The target is the bacterial plasmid maintenance system killer protein.

Target sequence: MEIEFADPDYDRLETDAGFTAGFSAPVVKAYRKRLQYIRAATDERDFYALKSLHFEKLKGDRDGEHSMRLNDQWRLILRLKKRSGGKLVVVVSIEDYH

Starting minibinder sequence: QKLIVKPGQTLFFFIADENGKQYEVDLELEGDNLVVTITDEDGKVETFEIPLDPDETDAEVWTEAFYKAAKERGLKIARILYRPQKVQ

All structures and binding outcomes here are computed predictions, with no experiments behind them.

Round 1 changes binder Leu81, which rests against target Leu50, to Gln. Is this variant predicted to bind more or less avidly than the parent sequence, the best design so far?

Prediction: About equally, so the parent sequence stays. Gln81 still meets target Leu50, and binder Phe14 picks up target Tyr37. This contact seems to tolerate a polar side chain.

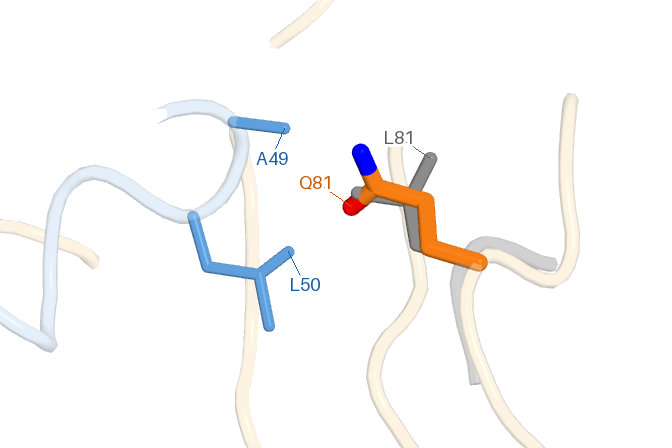
Leu81 to Gln near target Ala49 and Leu50, with the old side chain gray, the new one orange and target residues blue. These views use one predicted model apiece and draw its polar contacts as dashes; some don't hold up in repeat predictions, and the text doesn't count them.

Round 2 edits binder Asp26 to Tyr, replacing the salt bridge partner of target Lys33. Which bin does the predicted binding fall into: stronger, weaker or unchanged?

Prediction: Weaker. The ring lies against target Lys29 and Lys33, while binder Thr10 loses its packing against Lys29. The new contacts probably cannot repay the lost charge pair.

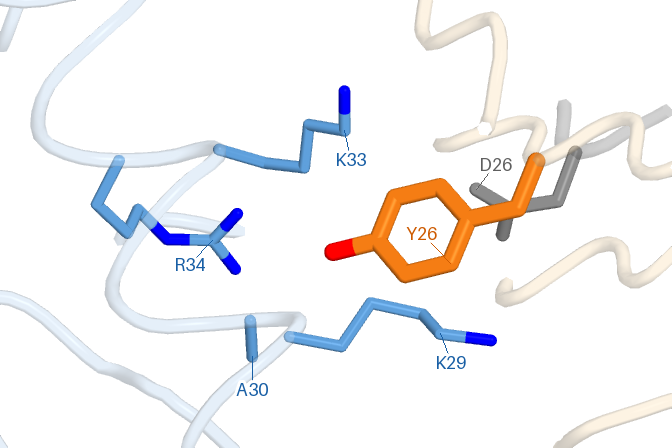
Asp26 to Tyr beside target Lys29, Ala30, Lys33 and Arg34.

Round 3 changes binder Asp26 to Glu, lengthening the acid that pairs with target Lys33. How does its modelled affinity compare with that of the parent sequence?

Prediction: It falls short. Glu26 keeps the salt bridge and also packs against that lysine, so the contacts do not explain the decline.

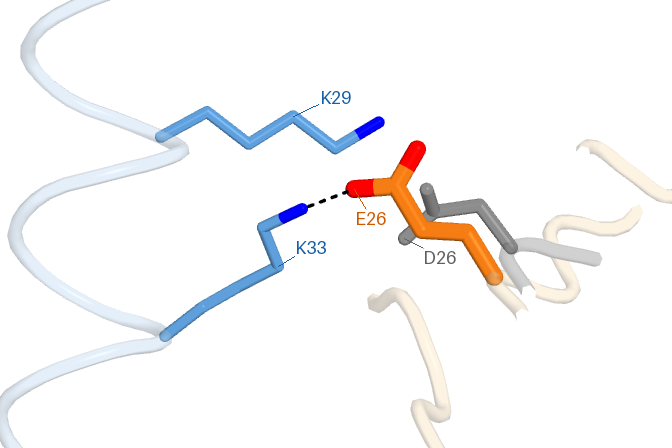
Asp26 to Glu beside target Lys29 and Lys33.

Binder Gln22 hydrogen-bonds to the backbone of target Ala49 and Lys51 and leans on Lys51. What's the binding verdict on round 4, Gln22 to Tyr?

Prediction: Unfavorable, with much weaker binding. No reliable bound arrangement emerges. A bulky ring probably cannot reproduce the amide's hydrogen bonds, which depend on precise distances and angles.

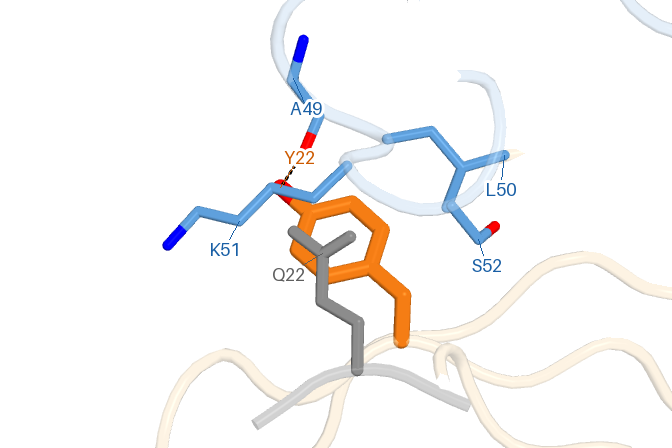
Gln22 to Tyr near target Ala49, Leu50, Lys51 and Ser52.

Round 5 turns binder Glu24, which forms salt bridges with target Lys33 and Arg34, to Lys. Should we expect more or less avid binding?

Prediction: Far less avid. The binder can no longer be placed with confidence. The likely cause is repulsion, since a positive charge would now face two others on the target helix.

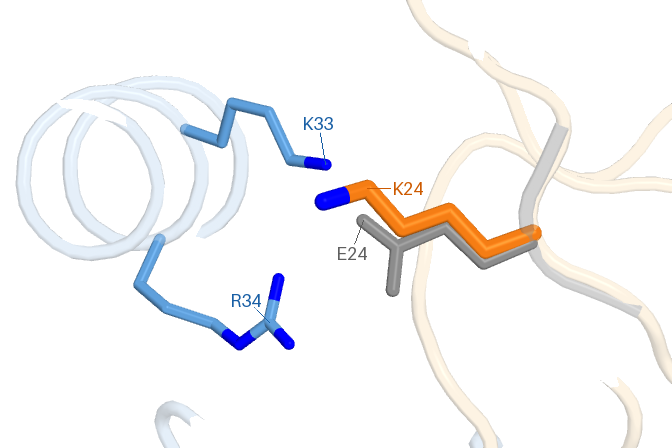
Glu24 to Lys, laid onto the earlier design's pose, with target Lys33 and Arg34.

Round 6 edits binder Thr39 to Glu, at a third-strand position with no consistent target contact. Is predicted binding stronger, weaker or unchanged?

Prediction: Stronger, and Glu39 joins the parent sequence. It forms a salt bridge with target Arg69, while binder Gln88 gains contact with target Arg32. The longer, acidic side chain apparently reaches a charge that threonine left unused.

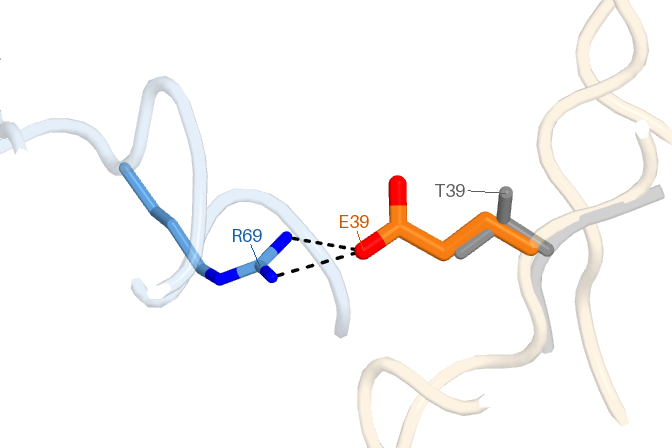
Thr39 to Glu beside target Arg69.

Binder Glu41 sits in a loop, packing against target Lys51 and pairing with its charge. How does round 7, Glu41 to Asp, compare in modelled affinity?

Prediction: It closely matches the parent sequence, which is retained. Asp41 still touches the lysine but loses the salt bridge, and a hydrogen bond from binder Tyr82 to target Gln36 also goes. That bridge seems to contribute little.

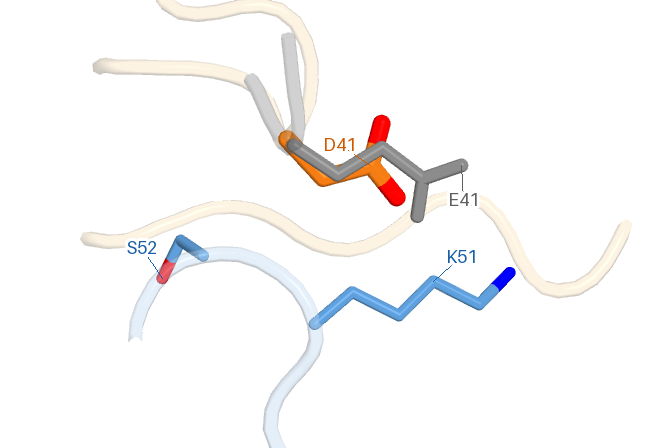
Glu41 to Asp near target Lys51 and Ser52.

Round 8 changes binder Asp26 to Lys, reversing the charge that pairs with target Lys33. What's the verdict?

Prediction: Unfavorable, with far weaker binding. The complex has no trustworthy pose. As at binder position 24, attraction has probably become repulsion.

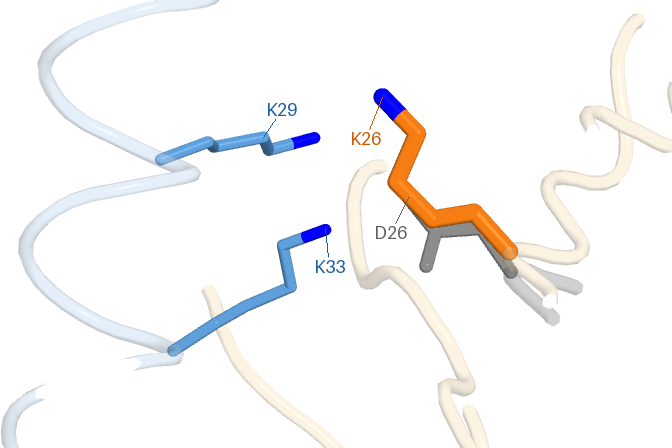
Asp26 to Lys beside target Lys29 and Lys33.

Round 9 edits binder Tyr82 to Val. The tyrosine, on the fifth strand, hydrogen-bonds to target Gln36 and lies against target Tyr37. Is the variant expected to bind more or less avidly?

Prediction: More avidly, so Val82 is carried forward. It touches target Tyr37 and Leu50. Binder Phe14, Asp26 and Val87 gain packing against target Leu53, Lys33 and Arg32, respectively, while binder Glu41 loses its salt bridge and binder Gln88 loses contacts. A better fit to the hydrophobic patch may outweigh the lost polar interactions.

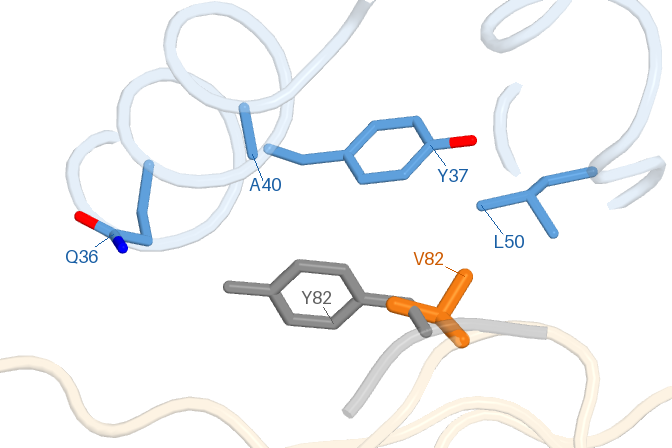
Tyr82 to Val among target Gln36, Tyr37, Ala40 and Leu50.

Round 10 takes binder Val82, nestled against target Tyr37 and Leu50, to Phe. Does this make a stronger predicted binder, a weaker one or no change?

Prediction: A weaker one, so valine stays. Phe82 touches target Tyr37 and Ala40 but not Leu50. Binder Phe14 loses target Leu53, and binder Val87 loses target Arg32 and Lys33. In this sequence, the ring may unsettle the surrounding packing.

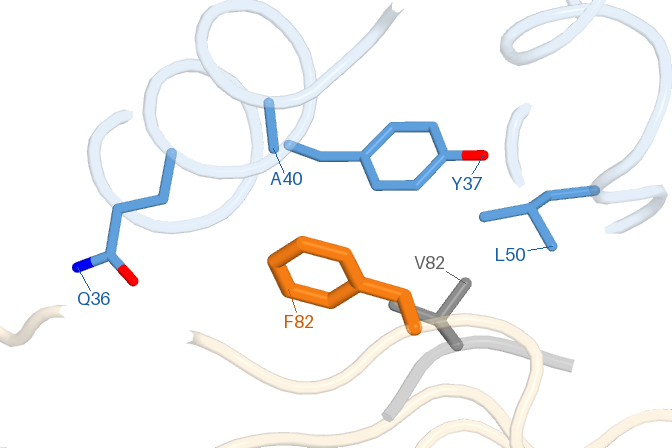
Val82 to Phe among target Gln36, Tyr37, Ala40 and Leu50.

Round 11 revisits binder Asp26 to Glu, with the aspartate now both packed against and salt-bridged to target Lys33. How does the modelled affinity compare?

Prediction: It roughly matches the parent sequence, and Asp26 stays. Glu26 bridges target Lys29 and Lys33, and new contacts elsewhere include a backbone hydrogen bond between binder Glu41 and target His54. The longer acid seems tolerable here, though the added contacts bring no clear benefit.

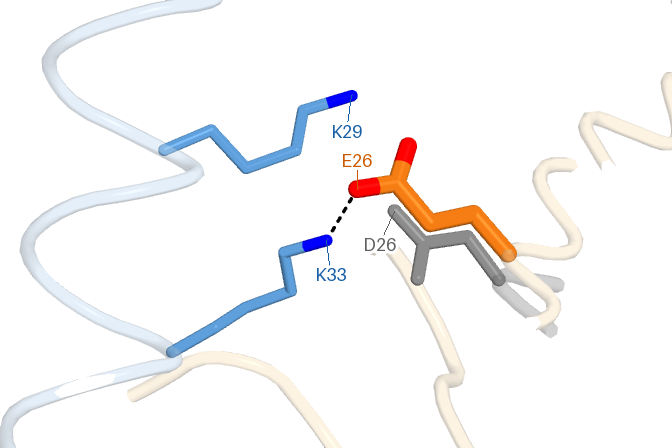
Asp26 to Glu with target Lys29 and Lys33.

Round 12 tries binder Asp26 to Tyr on the current parent sequence, again replacing the acid paired with target Lys33. What's the binding verdict?

Prediction: Unfavorable, by a large margin. Tyr26 touches the lysine without a salt bridge, and binder Phe14 loses target Leu53. Negative charge appears to matter more than contact area at this position.

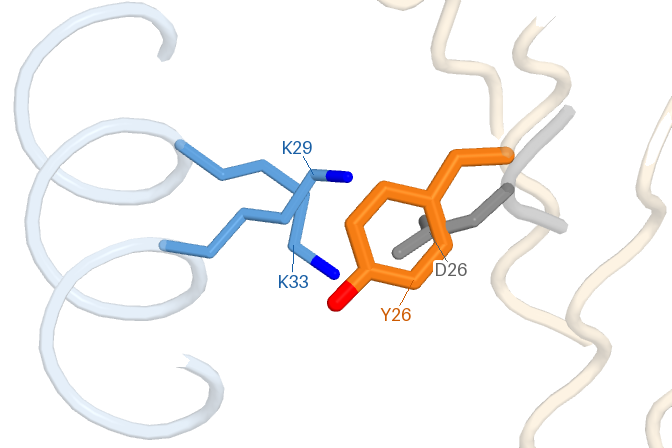
Asp26 to Tyr with target Lys29 and Lys33.

Round 13 changes binder Thr10, a first-strand residue resting on target Lys29, to Glu. Should binding be more or less avid in the model?

Prediction: Less avid, so Thr10 stays. Glu10 keeps the contact and adds a salt bridge, leaving the drop unexplained by contacts alone. One possibility is that threonine, with its branched side chain, suits the strand better.

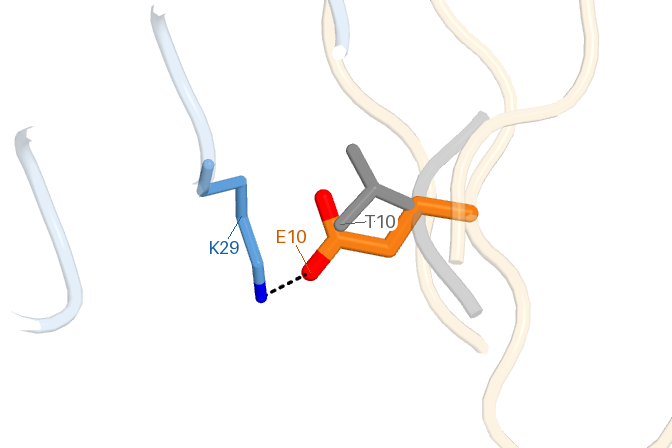
Thr10 to Glu beside target Lys29.

Binder Lys86, on the sixth strand, only grazes target Gln36. Where does round 14, Lys86 to Val, belong: stronger, weaker or unchanged predicted binding?

Prediction: Stronger, and Val86 enters the parent sequence. It too just brushes Gln36, and binder Phe14 loses target Leu53, so the contacts offer no explanation. Valine may steady the strand, or removing a positive charge may help near a basic surface.

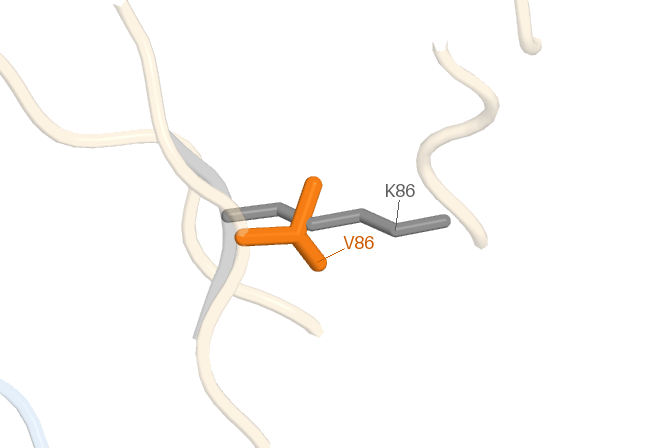
Lys86 to Val, with no target residue close enough to be drawn.

Round 15 edits binder Glu41, which now simply leans on target Lys51, to Tyr. How does its computed affinity compare?

Prediction: It falls short of the parent sequence. Tyr41 touches target Lys51 and Ser52 and makes a backbone hydrogen bond to target His54, while binder Val86 gains one to target Gln36. These gains do not account for the result. Since Asp was tolerated, this loop may prefer an acid near the lysine.

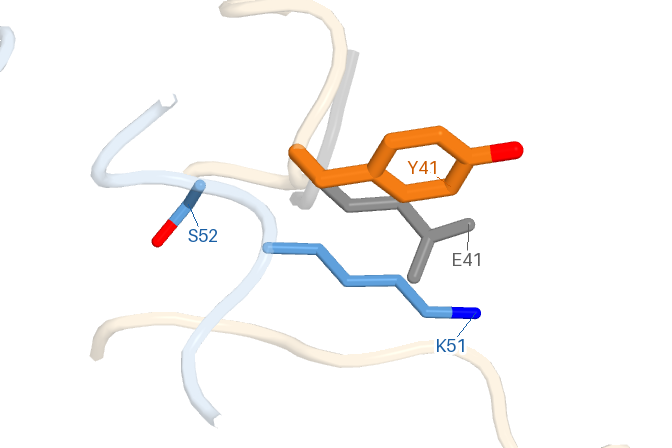
Glu41 to Tyr near target Lys51 and Ser52.

Round 16 applies binder Val82 to Phe with Val86 in place, replacing the side chain that touches target Tyr37 and Leu50. What's the verdict?

Prediction: Favorable, with stronger binding, and Phe82 is kept. The ring again meets target Tyr37 and Ala40. Binder Val86 gains a backbone hydrogen bond to target Gln36 as binder Gln85 loses its contacts there. Only Lys86 to Val separates this round from round 10, so that edit may let the binder's end settle in a way that accommodates the ring.

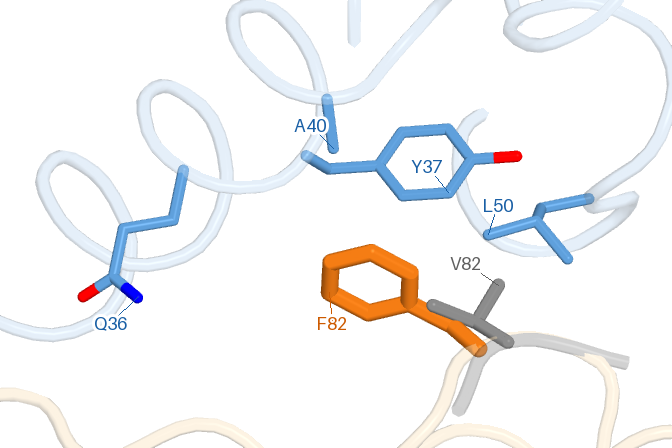
Val82 to Phe with target Gln36, Tyr37, Ala40 and Leu50.

The best design combines Thr39 to Glu, Tyr82 to Phe and Lys86 to Val. It is predicted to bind far better than the starting design, with a confidently modelled interface.

Final sequence: QKLIVKPGQTLFFFIADENGKQYEVDLELEGDNLVVTIEDEDGKVETFEIPLDPDETDAEVWTEAFYKAAKERGLKIARILFRPQVVQ

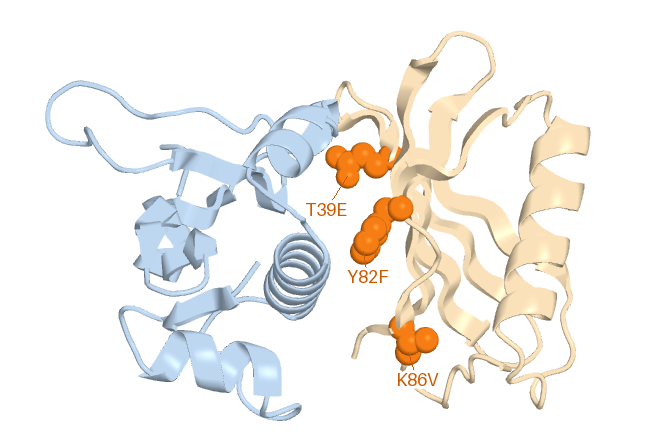
The whole final complex, with the target pale blue, the binder pale orange and side chains that differ from the start as orange spheres.

Against this target, the predictions favor well-placed acids. Binder Glu24, Asp26 and Glu28 line one strand opposite target Lys29, Lys33 and Arg34, and binder Glu39 reaches target Arg69. They also favor keeping binder Gln22 for its hydrogen bonds to the target backbone, threonine at position 10 and either acid at position 41.

Nonpolar packing supplies much of the remaining modelled interface. Binder Phe14 and Leu81 cover target Leu50, though Gln also serves at 81, while binder Phe12 and Val87 lie along the target helix around Lys33 and Gln36. Binder position 82 does best with a hydrophobic side chain against target Tyr37: Val when position 86 is Lys, and Phe when it is the preferred Val.

The predictions argue against lysine at binder positions 24 and 26, tyrosine at 22, 26 and 41, and glutamate at 10, even though it adds a salt bridge.